# A minibinder at the strands and loops of WDR60

The target, a WDR60 sequence from Tetrapoda: LFRPQESGLRSINITAIDFSPFGKPLFLVGCSDGSIRLHHMTSEYPLMQWNDSTKGQPIIALQWALTRPAVFFALDASSNIYIWDLLENDLLPVAKQTVPSEKVVTMTLLGEPEKANGLLGIVLAKESGQLDIQYVKKKWAFPQPDESDKLHSILLQSF

The starting binder, 64 residues long: GEIDFSYDRSPAMRRLVRELRRRGFKVAHPPVRVTGPYSPEEAKRLAEIFKRLYRRELRKPERR

Backbone model:
């Protein structure tokens, strides 16, 4: 489907991928070096790339927010969860939270793209086998007016 | 925290908890916690199942 950029003599392993749930030809790729890339399906090169946000920790999970087209969540190998909101900042994550006490082995978002009611859940599977289910704050769940159009404009401007 | 996961009294979450209990899961609420142990692979599969069940509950008409 695509090939990660290589620099020097190393290749980067893909560890997570997620396609936009909003019918856009966009997908995210998370990598073993902690980098994240945003791709358009028709483009050889990423539209955006973030190389240093996890300080080298591998990406374990990577998912678009099901109710916010411009927002995505990442989980790294040290159980840090990051949120990007591309409407607010396309250079850095806008939030980071370490899940305390126990390693998180996966993260899955709960929601319905066609029901923008401010309810976005998250399942955190723990190394012990326990699963916690919670809601995230409304700001990450409740879309801005015309969010899809605003995202489109930002991605075009990045060229 | 920024992702602080405040408990929500939504009907959809309450229905999800009820459905999970009907299926034999041990579920504490609040906050919602499904007790294992489950292997990482089982937990990933369960998370996808929970996603589908929650989506179904979200689609139901709101009732008091």
């Amino acid at each position: 489907l695509f090939r990660p950029q290589e620099s020097g003599l190393r290749s980067i392993n893909i560890t997570a991928i997620d396609f936009s749930p909003f019918g856009k030809p966009l997908f995210l790729v998370g990598c073993s070096d902690g980098s994240i890339r945003l791709h358009h399906m028709t483009s050889e090169y990423p539209l955006m790339q973030w190389n240093d946000s996890t300080k080298g920790q591998p990406i374990i999970a990577l998912q678009w927010a099901l109710t916010r087209p411009a927002v995505f969540f990442a989980l790294d190998a040290s159980s840090n969860i990051y949120i990007w909101d591309l409407l607010e900042n396309d250079l850095l994550p806008v939030a980071k939270q370490t899940v305390p006490s126990e390693k998180v082995v996966t993260m899955t978002l709960l929601g319905e793209p066609e029901k923008a009611n401010g309810l976005l859940g998250i399942v955190l599977a723990k190394e012990s086998g326990q699963l916690d289910i919670q809601y995230v704050k409304k700001k990450w769940a409740f879309p801005q007016p015309d969010e899809s159009d605003k995202l489109h404009s930002i991605l075009l401007q990045s060229f | 925290g920024e992702i602080d996961f405040s408990y929500d009294r939504s009907p959809a979450m309450r229905r999800l908890v009820r459905e999970l209990r009907r299926r034999g899961f041990k579920v504490a609420h609040p906050p919602v916690r499904v007790t294992g142990p489950y292997s990482p692979e089982e937990a990933k599969r369960l998370a996808e199942i929970f996603k589908r069940l929650y989506r179904r509950e979200l689609r139901k008409p709101e009732r008091r």

The site centers on a target strand running through L131, I133 and Y135, flanked by further strands and by a loop bearing E112 and K115. The binder covers it with an N-terminal loop, helix 1, a central loop and helix 2. Residues numbered up to 64 belong to the binder, and higher numbers to the target.

All structures and binding effects described here are computed predictions, not measurements. Each step makes paired substitutions in the current lead, initially the starting binder, and is judged against it.

## Side chains facing the strands

G36V/L46M is predicted to render the binder far less potent at binding the target. In the lead, G36 of the central loop grazes target G129 and Q130, while L46 of helix 2 rests on L131. The variant has no reliable placement, so its contacts are unknown. Valine may restrict a turn that glycine makes easily, or methionine may fit L131 poorly. The lead stands.

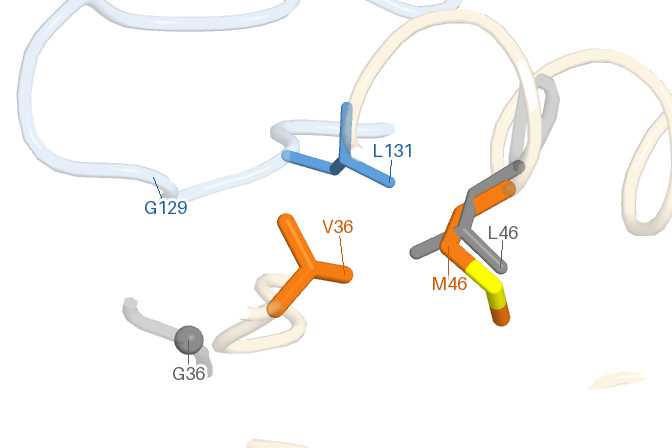
G36V/L46M beside target G129 and L131, with old side chains in gray, new ones in orange and target residues in blue. Here and below, any dashes link polar atoms that lie close in one sampled model; the discussion ignores those that don't recur across predictions.

Computed for F5Q/F50K: much weaker binding, with no dependable model of the complex. F5, in the N-terminal loop, lies against target I122, Q134 and V136, and F50, in helix 2, covers L131 and I133. Both rings meet largely nonpolar surfaces, where an amide or a charge would probably lose hydration with little in return. Neither substitution is kept.

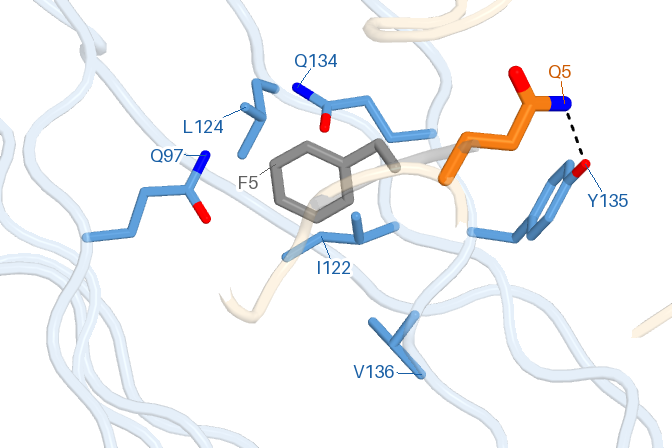
F5Q near target I122, Q134 and V136.

M13A/E48I seems, in the models, to diminish affinity sharply. M13 reaches from helix 1 to target I133 and Y135, whereas E48 of helix 2 only brushes T108. Alanine is probably too short to replace methionine, though the variant's position is too uncertain to show this and E48I may contribute. The pair is dropped.

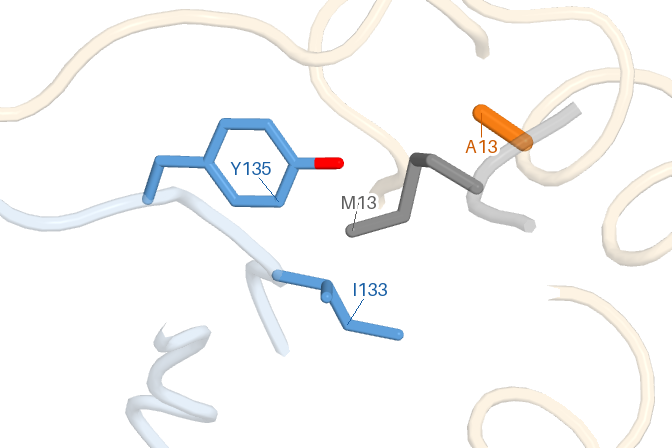
M13A beside target I133 and Y135.

K44R/Y54L is predicted to be strongly unfavorable for binding, and the complex becomes indeterminate. Both positions lie in helix 2, where K44 touches target T106, and Y54 lies against L110, G111 and Y135 while hydrogen bonding to Y135. Arginine preserves the charge, but leucine offers neither ring nor hydroxyl, making it the likelier cause. The lead is unchanged.

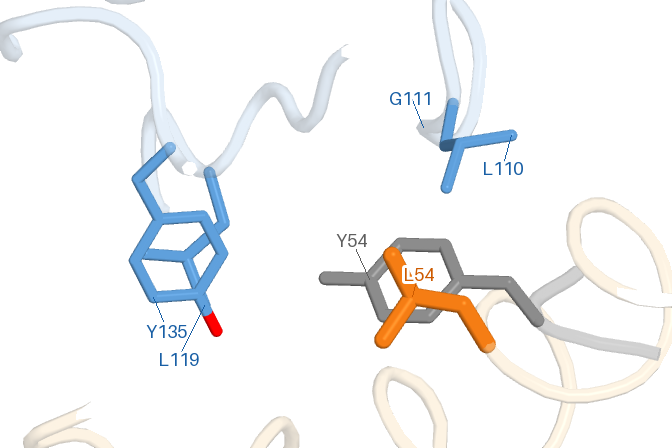
Y54L among target L110, G111 and Y135.

## The N-terminal loop and the end of helix 2

In the next step, I3L/R55K is predicted to render the binder more potent. I3 contacts target I81, I83 and Q97, with a backbone hydrogen bond to Q97, whereas L3 only skims Q97 and V136. In helix 2, K55 stays against E112 but lacks the salt bridge of R55. Elsewhere, binder V34 gains contact with L131, and L58 with K115. Since the substituted residues themselves lose interactions, their contacts do not explain the gain; the binder may settle better as a whole. This variant becomes the current lead.

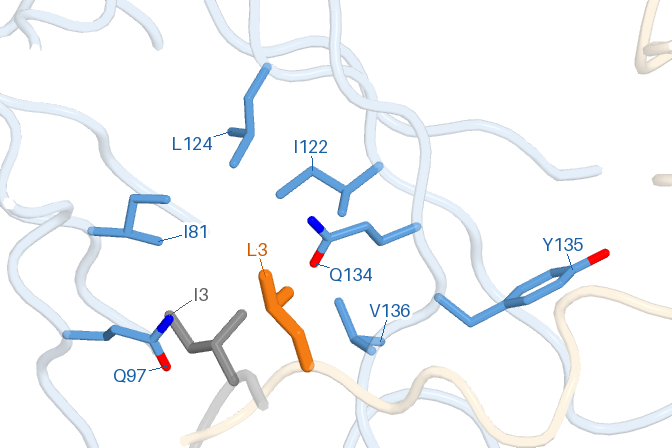
I3L near target I81, Q97 and V136.

Computed for D8F/L58Y: essentially unaltered binding. F8 rests on target Y135, which D8 only grazes in the lead. L58 touches G111 and K115, whereas Y58 meets E112, K115 and N117, hydrogen bonding to N117 and the K115 backbone. Binder P40, A43 and K44 also gain contacts, while Y38 loses L131. Hydrogen bonds at an exposed edge may merely replace those made with water, which could explain the lack of benefit. The lead is retained.

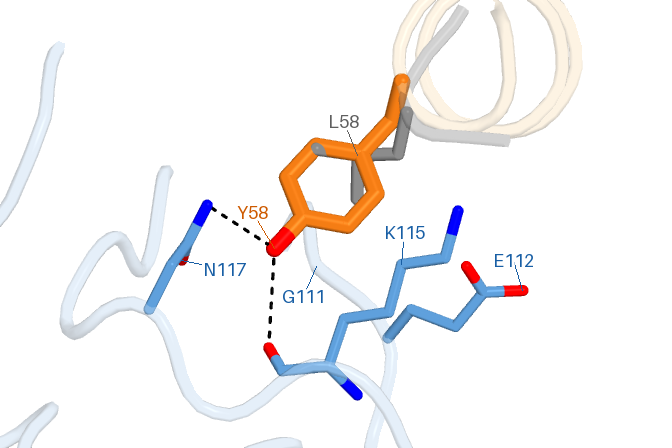
L58Y beside target G111, E112, K115 and N117.

## Around target L131 and I133

V34G/P40I seems to diminish predicted affinity greatly, leaving no trustworthy binding geometry. V34 pairs its backbone with that of target L131 and also touches the residue, while P40, early in helix 2, meets V105. Valine favors the extended shape needed for strand pairing, so flexible glycine may loosen it. Losing proline could also disturb the start of the helix. Both substitutions are set aside.

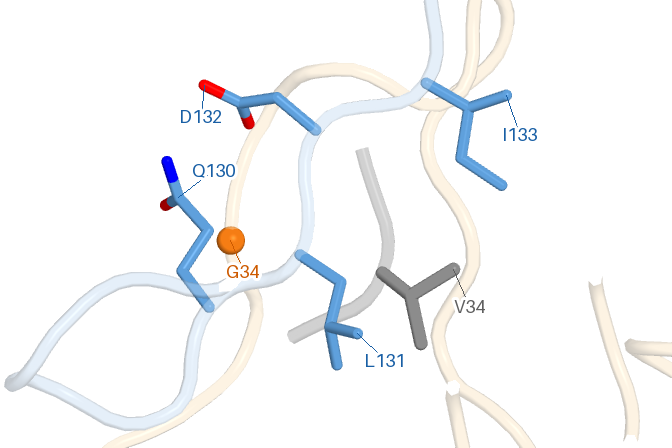
V34G, overlaid on the earlier pose, beside target L131, D132 and I133.

E48D/F50M is computed to be highly unfavorable for binding. D48 gives up the marginal touch of E48 on target T108. M50 preserves the contacts of F50 with L131 and I133 and adds V123, but binder V34 loses its side contact with L131, K51 loses L110, and L58 loses K115. A flexible chain may seat the helix less well than a rigid ring, and aspartate is also a poorer helix former than glutamate. The lead keeps E48 and F50.

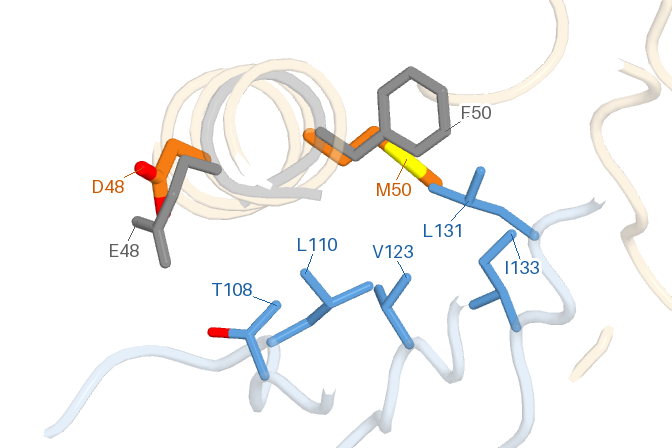
E48D/F50M near target T108, V123, L131 and I133.

L3I/Y38L is predicted to render the binder much less potent, with no well-defined complex. L3 lightly touches target Q97 and V136, and Y38 of the central loop covers G129 and L131. Isoleucine at position 3 supports a defined complex in the starting binder, so suspicion falls more on the loss of the broad tyrosine ring. The pair is not adopted.

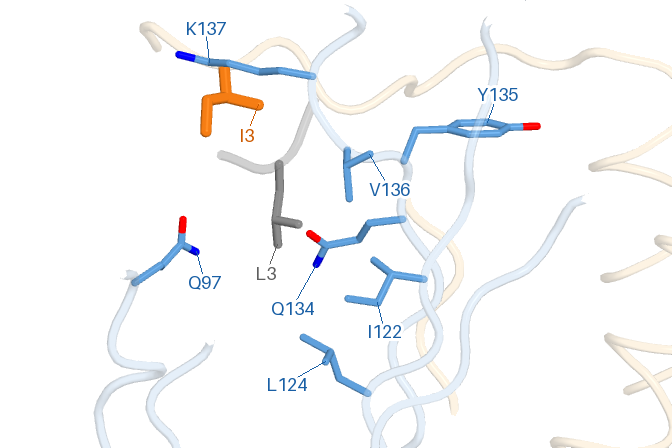
L3I, overlaid on the earlier pose, near target Q97 and V136.

Computed for L20M/P37L: far weaker binding and an unresolved placement. L20 of helix 1 is only at the fringe of target I133, and P37 of the central loop at the fringe of S128. Such slight contacts do not account for the loss, and the residues may instead help shape the binder itself. The lead stays.

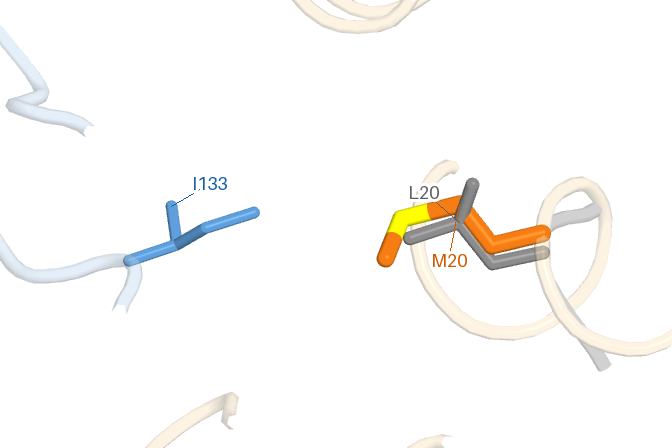
L20M beside target I133.

F50Y/L58Q seems, by prediction, to diminish affinity severely. F50 covers target L131 and I133, and L58 meets G111 and K115, but the variant's contacts cannot be established. Tyrosine keeps the ring yet may push a hydroxyl into a nonpolar patch, while glutamine makes position 58 more polar. With the lysine and methionine variants, this suggests a close fit for phenylalanine at 50, although none isolates it. Neither change carries forward.

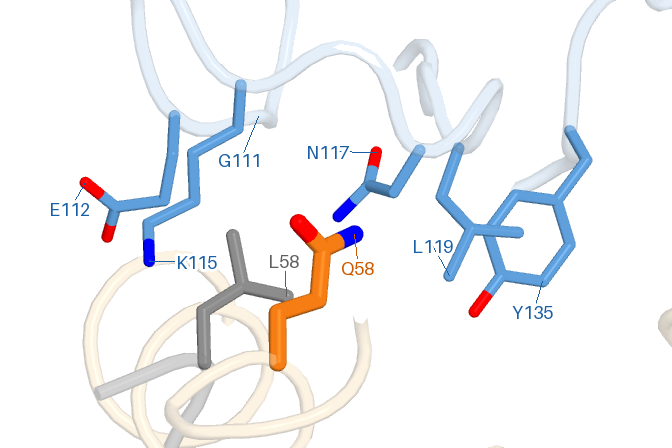
L58Q near target G111, E112 and K115.

## Along target Y135 and K137

S6A/D8I is predicted to be favorable for binding. S6 has no persistent contact with the target, whereas A6 forms a backbone-to-backbone hydrogen bond with Y135. I8 lies against both L119 and Y135, where D8 only brushes Y135. Binder K44 also gains V105, and Y38 loses L131. The new bond uses no side-chain atoms, so it probably reflects a shift of the loop, and isoleucine plausibly suits these nonpolar neighbors better than a carboxylate does. The credit belongs to the pair, and the variant becomes the current lead.

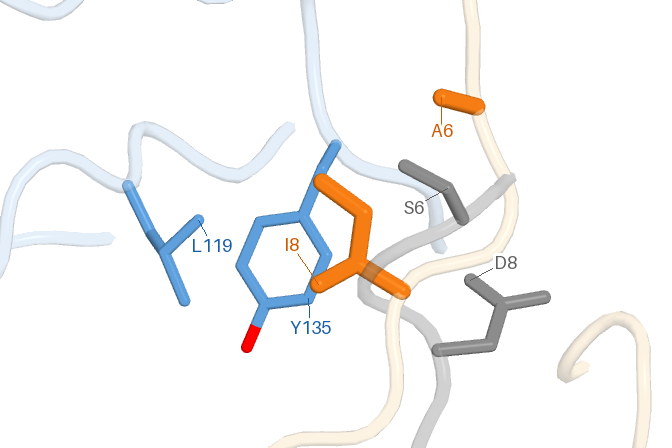
S6A/D8I beside target L119 and Y135.

D4S/K55P is predicted to render the binder far less potent, and its placement becomes uncertain. D4 lies against target K137 and pairs backbones with it, while K55 only skirts G111 and E112. Serine removes a negative charge beside a lysine. Proline, lacking an amide hydrogen, may disrupt helix 2 right next to Y54. The pair is discarded.

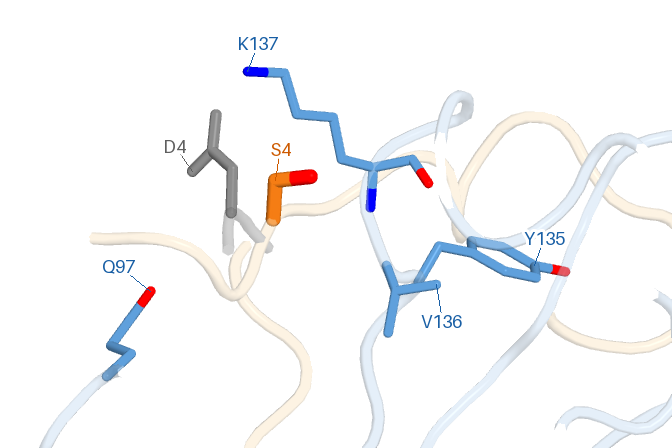
D4S, overlaid on the earlier pose, near target Q97 and K137.

Computed for F5M/Y54E: much weaker binding, without a credible arrangement of the two chains. F5 contacts target I122, Q134 and V136, while Y54 contacts L110 and G111 and hydrogen bonds to Y135. Methionine remains hydrophobic but lacks a flat face, and glutamate would bring a charge close to L110. Either lost ring could be responsible, and the lead keeps both.

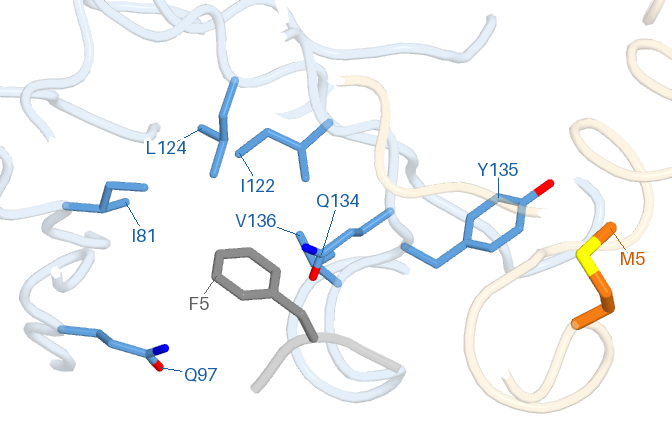
F5M, overlaid on the earlier pose, near target I122, Q134 and V136.

I8W/G36H seems to diminish modelled affinity substantially. W8 keeps target Y135 but loses the L119 contact of I8. H36 touches G129 and pairs with its backbone, where G36 has no lasting contact, and binder K55 gains E112. However, D4 loses its backbone bond to K137, and F5 loses I122 and V136. The bulky indole may displace the N-terminal loop, at a cost that the additions do not repay. The lead is unchanged.

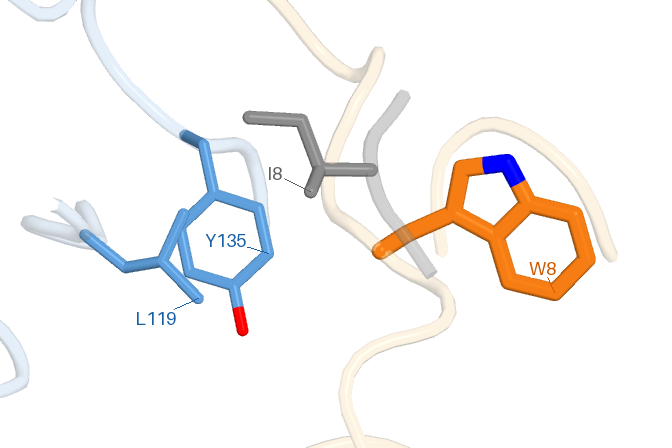
I8W beside target L119 and Y135.

I8L/K44E is predicted to be very unfavorable for binding, and no reliable complex emerges. I8 touches target L119 and Y135, and K44 touches V105 and T106. Leucine changes the branching at position 8, while glutamate shortens the side chain at 44 and reverses its charge. Since aspartate and phenylalanine at 8 both allow a defined complex, K44E is the more suspect, though unproven. Neither is retained.

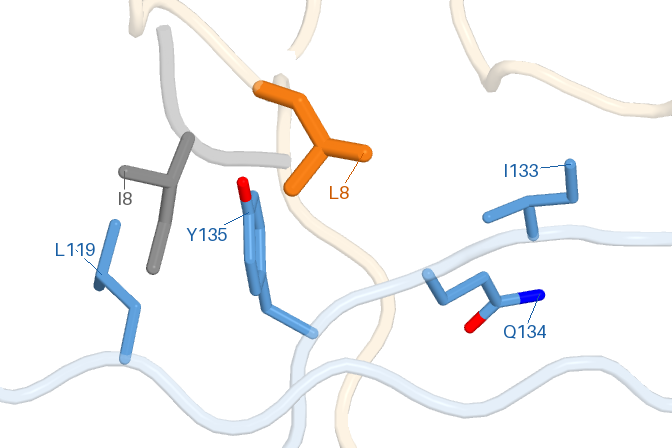
I8L, overlaid on the earlier pose, near target L119 and Y135.

A6T/M13G is predicted to render the binder much less potent, with its position left in doubt. A6 pairs backbones with target Y135, and M13 lies against I133 and Y135. Branched threonine might crowd the pairing. Glycine, like alanine earlier, removes the reach of methionine, and it may also destabilize helix 1. The lead stands.

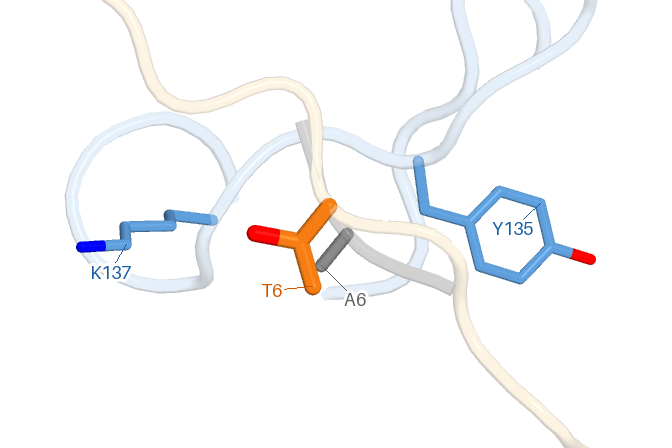
A6T beside target Y135 and K137.

Computed for D4Q/Y54P: far weaker binding and no settled placement. Glutamine removes the charge of D4 beside target K137. Proline removes the ring and hydroxyl with which Y54 engages L110, G111 and Y135, and it probably distorts helix 2. Every replacement at 4 or 54 accompanies a large predicted loss, though always with a second substitution. The pair is not kept.

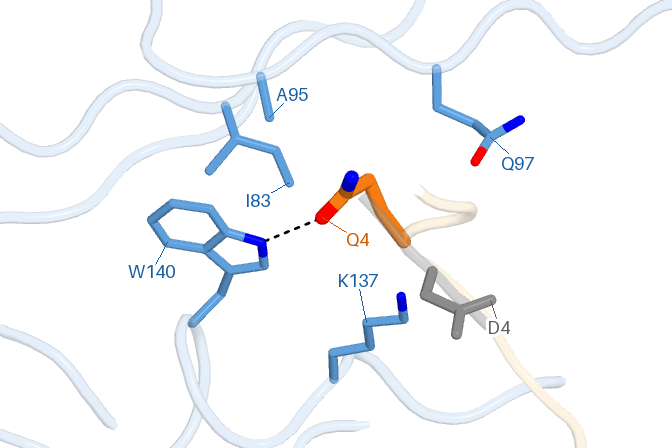
D4Q near target Q97, K137 and W140.

## The whole interface

The best design carries I3L/S6A/D8I/R55K. It is predicted to bind far better than the starting binder, and its interface is modelled with confidence. Here L3 lies against target I81, I83 and Q97.

Its sequence: GELDFAYIRSPAMRRLVRELRRRGFKVAHPPVRVTGPYSPEEAKRLAEIFKRLYKRELRKPERR

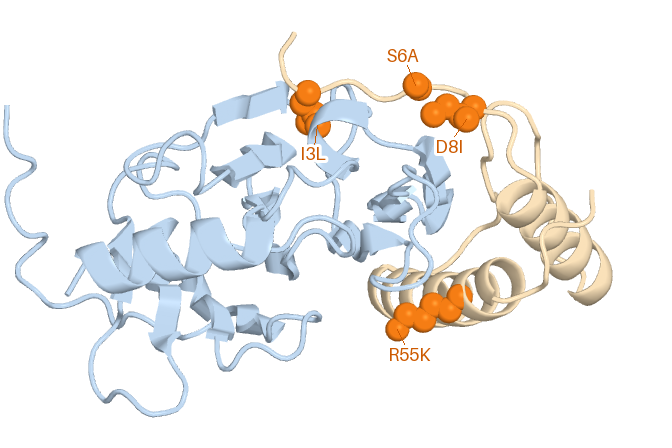
The final complex, with the target in pale blue, the binder in pale orange and side chains that differ from the start as orange spheres.

The predictions favor a binder that follows the target strand with backbone hydrogen bonds, from V34 to L131, V32 to I133, A6 to Y135 and D4 to K137. Around these they favor fitted nonpolar side chains: leucine at 3, phenylalanine at 5 against I122 and V136, isoleucine at 8 against L119 and Y135, methionine at 13, and leucine at 46 with phenylalanine at 50 over L131. Tyrosine at 54 supplies both a ring and a hydrogen bond, a small residue suits 6, and lysine is retained at 44. Salt bridges from binder R33 to D132 and R59 to E112 persist, whereas the one from position 55 appears dispensable.

The predictions argue against replacing the rings at 5, 38, 50 and 54, shortening M13, introducing proline at 54 or 55, or placing tryptophan at 8. They also caution against altering G36 and P37 in the central loop, and show no net reward for extra hydrogen bonds from position 58. Because the substitutions come in pairs, each single-position preference remains an inference.